The surface this binder covers on RelE, an addiction module toxin from Vibrio, takes in a strand near the target's N terminus, its C-terminal helix and a neighboring loop bearing a leucine and a tyrosine. It offers backbone to pair with, nonpolar side chains to cover and a scattering of charges.

The target sequence is: MTRKVFLSNFTDWTTPSNSQLVQDLKQYFQQKELPTSIGRDAPLNRPKDALFAGLMHIHIGDFNEVTYQYYRTSDDWIIYASGLYTDSVLLIDVLSPNAHSRAEQMDLMNQYIKLADEFRNKL

The starting design, an 88-residue minibinder, is: MKELDPIVLPGPLLFFLEKEDGGIKVKKLNKKEKEELQKEAEKGIEEKIKKSPEARKRYEENKKRYEGKSEEELLKEVEEFAKRMRPA

This is the structural model for those sequences.
């Protein structure tokens, strides 16, 4: 079964750059390929509720010179949630620039958690 | 069957999203469409529930929540969800 990719209205995905990211992410999630823009894909561990809500982040950048995905790190992230009942994902936000410091803003993280919980109640 | 993007509520209901000019519409399936697509979706859900106590608990809670709702109420809920969280 092919993984389905959903888009939250939290972020405008129709801009040229975000539209390209969506295509790259569909290639990554649905075709199990690794575009050069897509890097480390890992859970968000802070706060704990982010982890329990299934929040994830993907580092984005220009990784032509970095072969292994784990080492493809950046300060520009895609925030997404994994499904609870399915392999579906919800793309929530492009957290750029300064993703590491902005991810410490609890008001923002709580908004992501709320969206992830809503998604996981259906998917 | 053409490309459809299913949204699966826990329980017997399966809704699909269909692209239209200017938007996305929730499509209600006929009996045959449901039988084929629901079997596939239910297998995926069963595998997730088997591996995850959290998924099992939330699935049972949602199942209770949905039992008291009419099909029309559930369709409206899915339509509102699809406006905020649309297929890519």
């Amino acid at each position: 079964m092919t993984r389905k990719v959903f888009l939250s209205n939290f972020t405008d995905w129709t801009t040229p750059s975000n539209s390209q990211l969506v295509q790259d992410l569909k290639q990554y999630f649905q075709q199990k390929e690794l575009p050069t823009s897509i890097g480390r894909d890992a859970p968000l561990n802070r706060p704990k509720d982010a982890l329990f809500a299934g929040l994830m982040h993907i580092h984005i950048g220009d990784f032509n010179e970095v072969t292994y995905q784990y080492y493809r790190t950046s300060d520009d992230w895609i925030i997404y949630a994994s499904g609870l009942y399915t392999d579906s994902v919800l793309l929530i936000d492009v957290l750029s620039p300064n993703a590491h410091s902005r991810a410490e803003q609890m008001d923002l993280m709580n908004q992501y958690i709320k969206l992830a919980d809503e998604f996981r109640n259906k998917l | 069957m053409k490309e459809l993007d299913p949204i699966v509520l826990p329980g017997p209901l399966l809704f699909f999203l269909e692209k239209e000019d200017g938007g996305i519409k929730v499509k209600k399936l006929n009996k045959k469409e449901k039988e084929e697509l629901q079997k596939e979706a239910e297998k995926g859900i069963e595998e997730k529930i088997k591996k995850s106590p959290e998924a099992r608990k939330r699935y049972e809670e949602n199942k209770k929540r949905y039992e008291g709702k009419s099909e029309e109420e559930l369709l409206k809920e899915v339509e509102e969800f699809a406006k905020r969280m649309r297929p890519a």

Nothing here has been measured: the structures and every effect on binding are computed predictions. Each candidate is made by mutating the parent, meaning the best binder design so far.

The first candidate changes Phe81 to Tyr in the binder's third helix, where the ring lies against target Glu118, Phe119, Lys122 and Leu123. Is it predicted to bind worse than the parent? Yes, far worse, and it cannot be placed reliably on the target. The only addition is a hydroxyl, which may be costly to bury in this partly nonpolar spot.

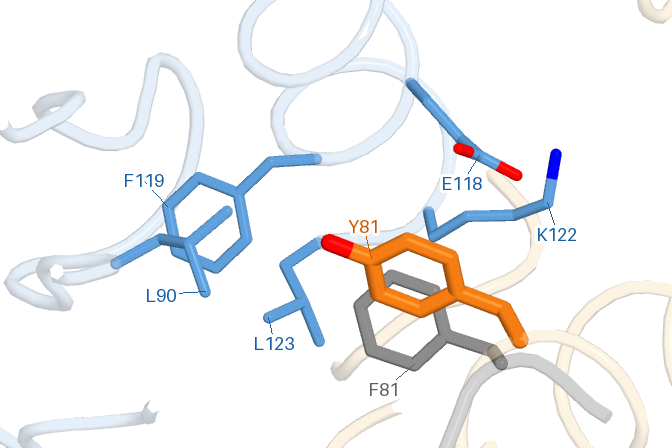
Phe81 to Tyr, with the old side chain in gray, the new one in orange, and target Leu90, Glu118, Phe119, Lys122 and Leu123 in blue. Each close-up shows one of several predicted models, with close polar atoms joined by dashes; some don't hold up in repeat predictions, and the text doesn't count them.

Next come Phe81 to Asn, Arg84 to Tyr and Pro87 to Lys. Besides the ring's contacts, this involves Arg84's backbone bond to target Asn9 and salt bridge to target Glu118, and Pro87's contact with target Phe6. Should we expect a stronger or a weaker binder? Much weaker, it seems. No dependable pose emerges, so the cause is uncertain, though losing both ring and salt bridge is plausibly expensive.

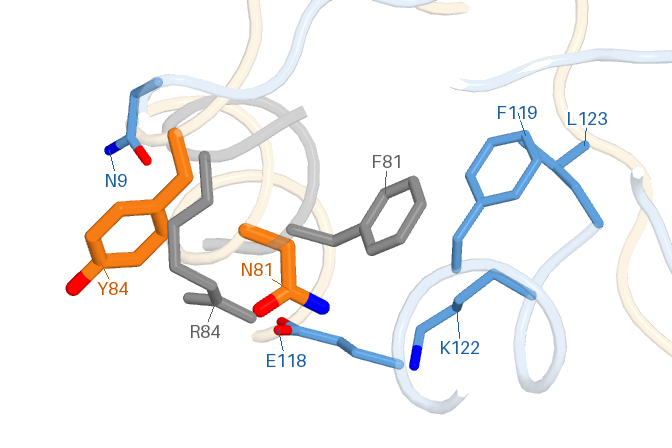
Phe81 to Asn and Arg84 to Tyr, overlaid on the parent's pose, near target Asn9, Glu118, Phe119 and Lys122.

Another candidate combines Val8 to Asn, Met85 to Val and Ala88 to Gln. Val8 grazes the target's C terminus, Met85 nestles among target Leu90, Leu115, Glu118 and Phe119, and Ala88 lies along target Val5 and Leu7. Can this set be regarded as beneficial? No, it is predicted to be highly detrimental. The binding arrangement is too uncertain to interpret, and no one mutation can be blamed.

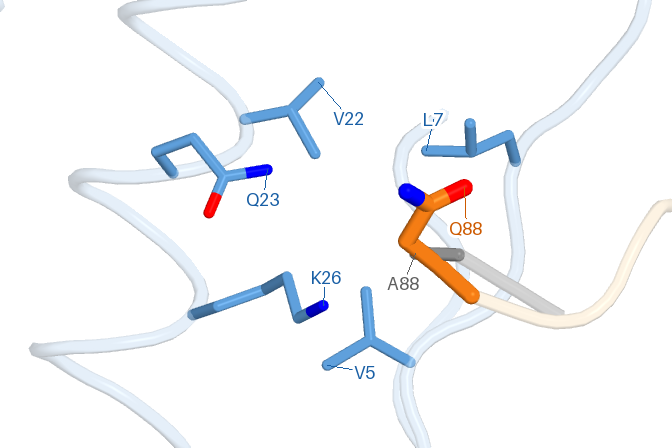
Ala88 to Gln, with target Val5, Leu7, Val22, Gln23 and Lys26.

Now take Lys48 to Arg with Met85 to Ile. Lys48, in the binder's first helix, rests on target Tyr85 and Thr86 and pairs with target Asp87, while Met85 covers the patch around target Leu90. What happens to predicted engagement? It is probably stronger, and this becomes the parent. Arg48 trades the salt bridge for a hydrogen bond to the target's Thr86 backbone, and Ile85 settles against target Phe6 and Leu90. Either arginine's extra donors or isoleucine's compact, branched shape could be responsible.

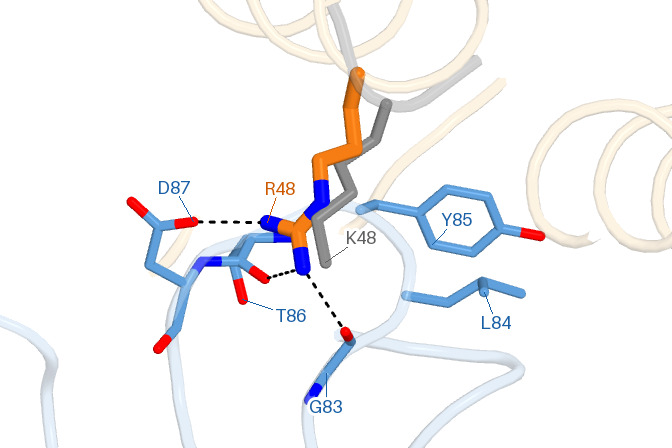
Lys48 to Arg beside the target loop from Gly83 to Asp87.

Arg48 to Phe replaces that new contact with target Tyr85 and Thr86. Would skipping this candidate mean missing a better binder? No, predicted binding declines sharply. The ring meets target Leu84 instead, the hydrogen bond disappears, and binder Glu54 loses its salt bridge to target Arg120. This loop seems to need a hydrogen-bond donor more than nonpolar bulk.

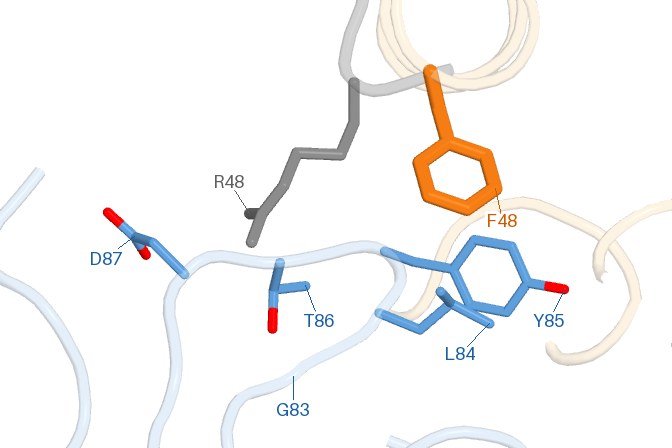
Arg48 to Phe, with target Leu84, Tyr85, Thr86 and Asp87.

Glu54 to Ala, Ile85 to Val and Pro87 to Ile arrive together. Glu54 touches target Leu84 and pairs with target Arg120, Ile85 covers target Phe6 and Leu90, and Pro87 skims the target strand. Is modelled binding lower or higher? Lower. Ile87 reaches target Phe6, but Ala54 loses contact and Val85 only brushes its neighbors. Shortening those side chains probably costs more than the new contact repays.

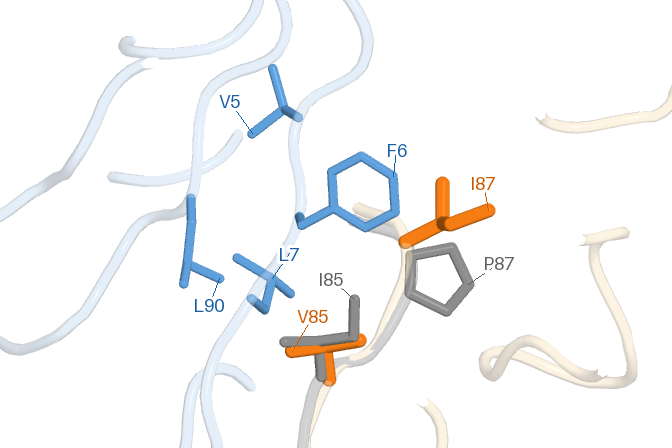
Ile85 to Val and Pro87 to Ile, with target Val5, Phe6, Leu7 and Leu90.

In the binder's strands, Asp5 to Leu alters a residue that just reaches target Lys4, and Phe16 to Ala alters one with no lasting target contact. Is the result predicted to bind worse than the parent? No, they are comparable, and the parent stays. Leu5 lies against target Lys4, Phe6 and Leu123, a reminder that added contact need not improve a design.

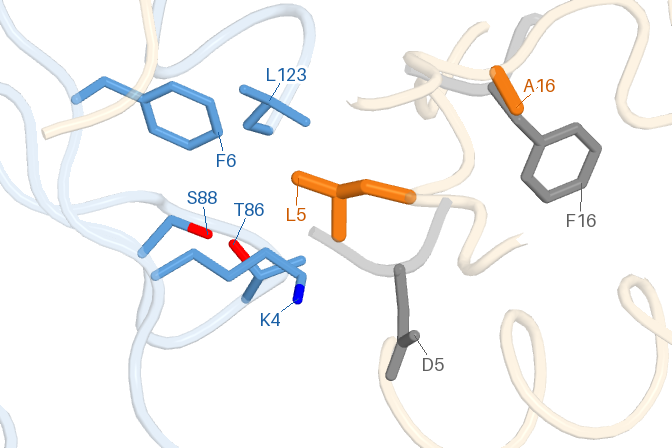
Asp5 to Leu and Phe16 to Ala, with the parent overlaid on the new pose, showing target Lys4, Phe6 and Leu123.

Leu9 to Gly changes a loop residue with no regular partner, while Arg48 to Lys restores the original residue beside target Tyr85 and Thr86. Would this be a stronger or a weaker binder? Far weaker, by prediction. Gly9 bonds to the backbone of target Asn121, but Lys48 loses the loop and sits near the like charge of target Arg120. Glycine's flexibility or lysine's more limited hydrogen bonding may let the binder slip.

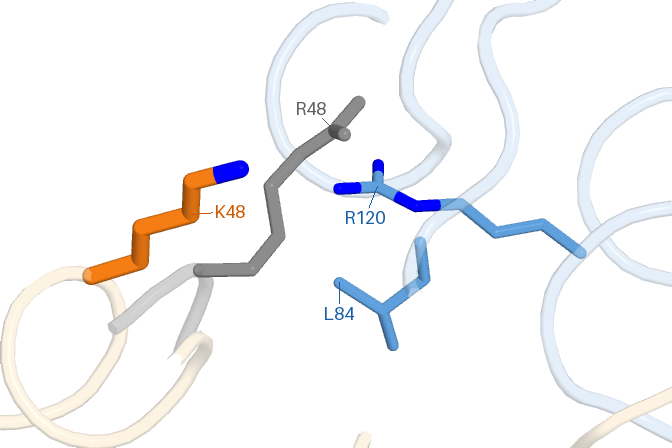
Arg48 to Lys, with the parent overlaid on the new pose, near target Leu84 and Arg120.

Pro6 to Val, Lys27 to Arg and Ile49 to Leu all affect residues without a persistent hold on the target. Can they be counted as beneficial? Yes, predicted binding improves, and all three carry forward. Val6 only grazes target Thr86 and Leu123, and the others still make no stable contact, though hydrogen bonds appear elsewhere to target Ser88 and Lys26. The effect may be indirect: valine generally suits a strand better than proline does.

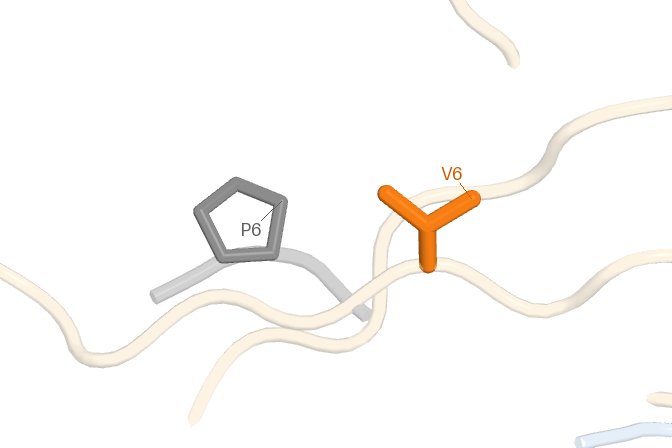
Pro6 to Val, with no target residue near enough to show.

The next set is Asp5 to Leu, Pro12 to Gly and Leu13 to Pro. Asp5 now touches target Lys4 and hydrogen-bonds to target Ser88, while the two loop residues have no regular partners. What is the expected effect on engagement? Probably a gain, making this the parent. Leu5 rests on target Phe6, a natural nonpolar pairing. It brought no gain alongside Ala16 earlier, however, so the altered loop or the newer background may matter.

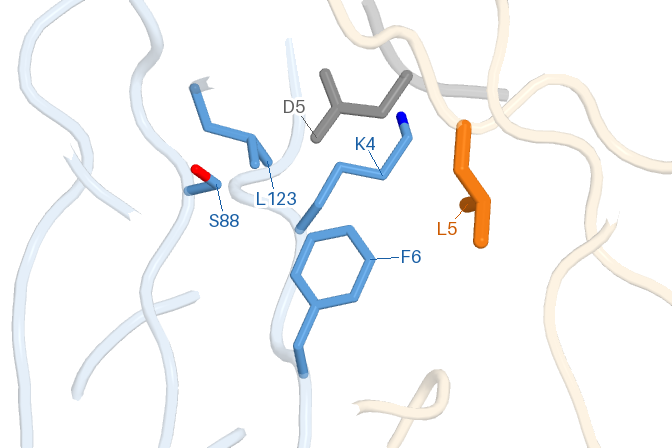
Asp5 to Leu among target Lys4, Phe6, Ser88 and Leu123.

Consider Ile24 to Tyr, Arg48 to Gln and Arg84 to Gln. Ile24 contacts target Phe6, Arg48 now grips the target's Leu84 and Thr86 backbone and its Asp87, and Arg84 pairs with target Glu118. Would discarding this candidate cost us a better binder? No, modelled binding falls steeply. Tyr24 keeps its partner, and Gln84 touches target Leu115 and hydrogen-bonds to Glu118, but Gln48 retains only target Tyr85. Neutral glutamine cannot replace either salt bridge, which likely contributes.

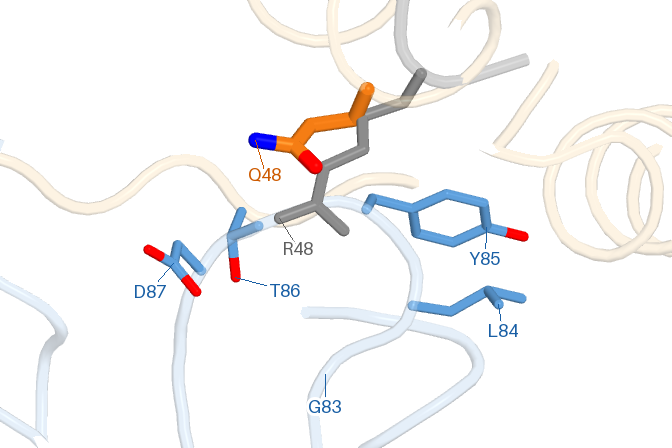
Arg48 to Gln beside target Gly83 through Asp87.

Asp21 to Asn removes a charge from a binder loop position with no consistent target contact. Is predicted binding lower or higher? Essentially the same, so the mutation is not kept. Asn21 finds no partner either, suggesting that this charge matters little to the interface.

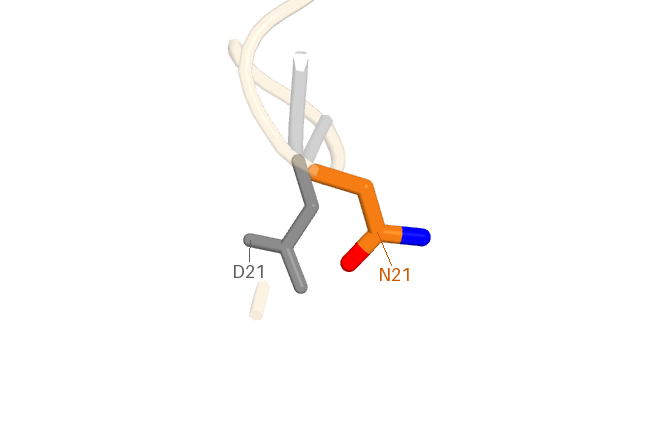
Asp21 to Asn, with no target residue within drawing range.

Another candidate carries Ile7 to Phe, Val78 to Gln and Arg86 to His. Ile7 has no firm contact, Val78 brushes target Lys122, and Arg86 hydrogen-bonds to target Leu7, Ser8 and Asn9. Is it expected to bind worse than the parent? Yes, worse. Phe7 skims target Thr86 and Gln78 bonds to the target's Lys122 backbone, but His86 loses target Ser8. Histidine may lack the reach, although its effect is not isolated.

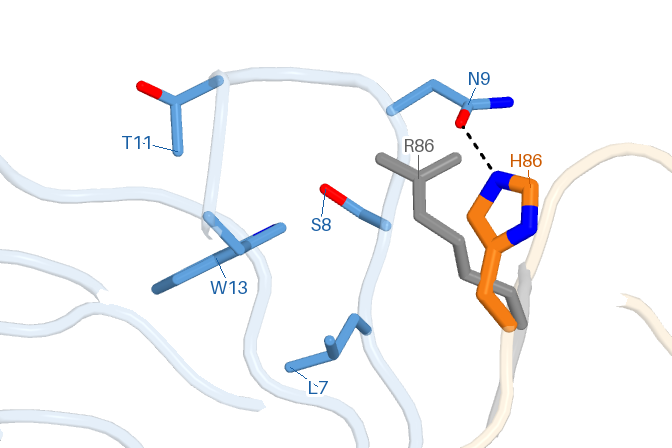
Arg86 to His, with target Leu7, Ser8, Asn9, Thr11 and Trp13.

Phe16 to Ala returns on its own, still at a position without a settled target contact. Is it beneficial for engagement? Yes, the prediction improves, and Ala16 joins the parent. Alanine makes no contact itself, and the only addition is binder Val6 against target Thr86. Removing the ring may let the binder's strands settle differently, but the contacts hardly explain the gain.

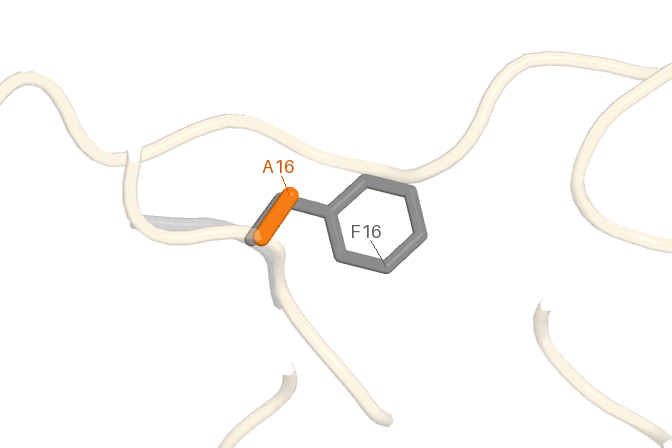
Phe16 to Ala, with no target residue close enough to appear.

Next are Leu9 to Met, Tyr66 to Trp and Arg86 to Gln. Leu9 now leans on target Lys122 and pairs with its backbone, Tyr66 grazes target Asn121, and Arg86 holds target Leu7 through Asn9. What consequence is predicted? Probably weaker engagement. Met9 keeps the backbone bond but not the packing, Trp66 has no stable partner, and Gln86 misses target Ser8 as histidine did. These small losses may add up.

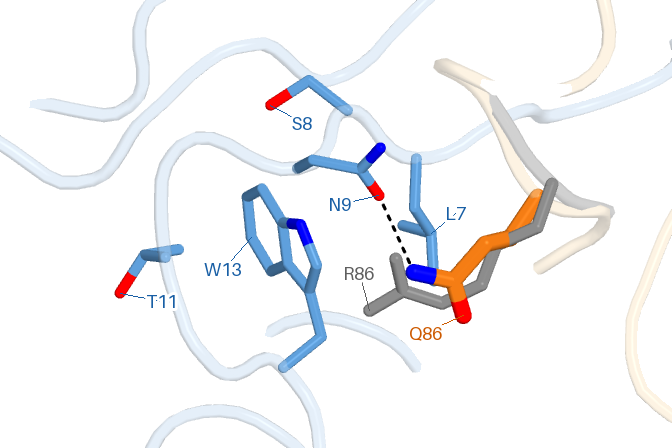
Arg86 to Gln near target Leu7, Ser8 and Asn9.

Arg48 to Lys, Glu77 to Lys and Phe81 to Tyr span two patches. Arg48 holds the target loop, Glu77 lightly touches target Lys122, and Phe81 covers target Glu118, Phe119 and Lys122. Would leaving this one out mean overlooking a better binder? No, computed binding declines. Lys48 keeps the salt bridge to target Asp87 without the backbone bonds, Lys77 has no partner, and Tyr81 loses target Phe119. This fits earlier hints that charge alone is insufficient at 48 and a hydroxyl unwelcome at 81.

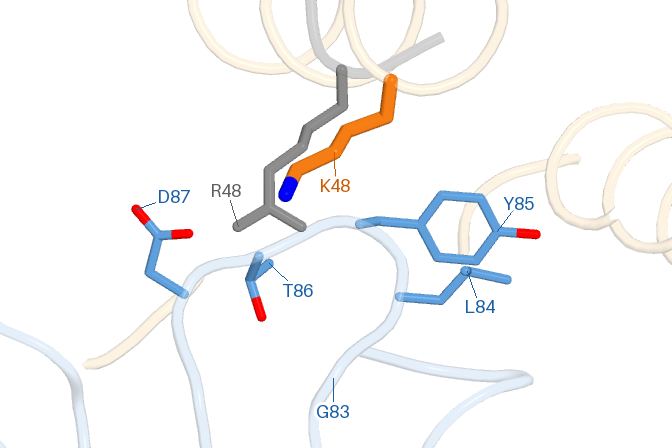
Arg48 to Lys, with target Leu84, Tyr85, Thr86 and Asp87.

Ile24 to Met and Arg84 to Tyr alter, respectively, a contact with target Phe6 and the salt bridge to target Glu118. Is expected binding lower or higher? Much lower. Both new side chains make only glancing contact, and binder Leu9 loses its backbone bond to target Lys122. The missing charge pair is a reasonable suspect, since every candidate replacing Arg84 fares badly, though always in company with other mutations.

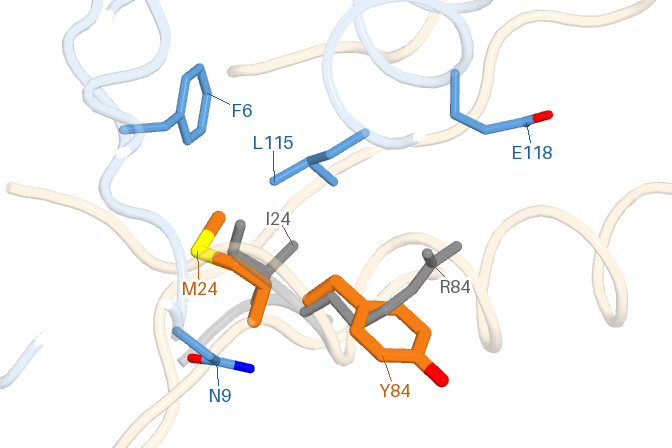
Arg84 to Tyr and Ile24 to Met, with target Phe6, Asn9, Leu115 and Glu118.

Val8 to Ala, Tyr66 to Glu and Arg86 to Glu change residues that rest on target Leu123, skim target Asn121 and bond to target Leu7 through Asn9. Would this make a stronger or a weaker binder? Far weaker, the prediction suggests. Ala8 and Glu66 scarcely reach the target, and Glu86 keeps only the backbone pairing with target Leu7. A carboxylate cannot donate hydrogen bonds as arginine does, which may explain part of the drop.

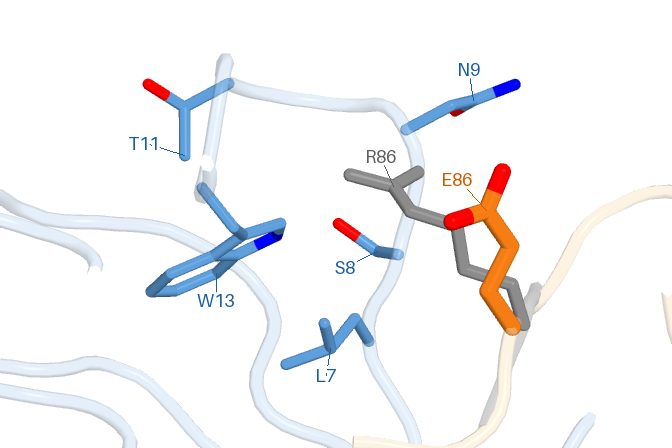
Arg86 to Glu alongside target Leu7, Ser8, Asn9, Thr11 and Trp13.

The best design overall carries Asp5 to Leu, Pro6 to Val, Pro12 to Gly, Leu13 to Pro, Phe16 to Ala, Lys27 to Arg, Lys48 to Arg, Ile49 to Leu and Met85 to Ile. It is predicted to be far better than the start, with a confidently modelled interface.

Its sequence is: MKELLVIVLPGGPLFALEKEDGGIKVRKLNKKEKEELQKEAEKGIEERLKKSPEARKRYEENKKRYEGKSEEELLKEVEEFAKRIRPA

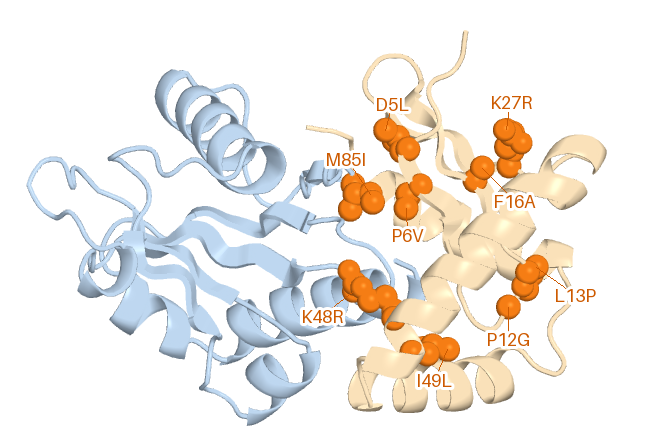
The final complex, with the target in pale blue, the binder in pale orange and side chains that differ from the start as orange spheres.

So what does RelE want? At its Leu84 to Asp87 loop, the predictions favor arginine at binder position 48, combining packing, bonds to the backbone and a salt bridge. Binder Leu49, Ala55 and Tyr59 help cover that loop, with Glu54 paired to target Arg120. Against the target's C-terminal helix, they favor a plain phenyl ring at binder position 81 and arginine at 84, opposite target Glu118.

Along the target's strand, the favored design surrounds target Phe6 with the aliphatic binder residues Leu5, Ile24 and Ile85. The binder's tail pairs with the backbone of target Val5 and Leu7, and a long donor, Arg86, reaches target Ser8 and Asn9. Mutations outside the interface can also help, as Ala16 does, perhaps depending on the background.

The predictions argue most directly against tyrosine at binder position 81 and phenylalanine at 48, each tested alone. With less certainty, because the mutations came in groups, they also discourage lysine or glutamine at 48, valine at 85, and giving up the arginine at 84 or 86.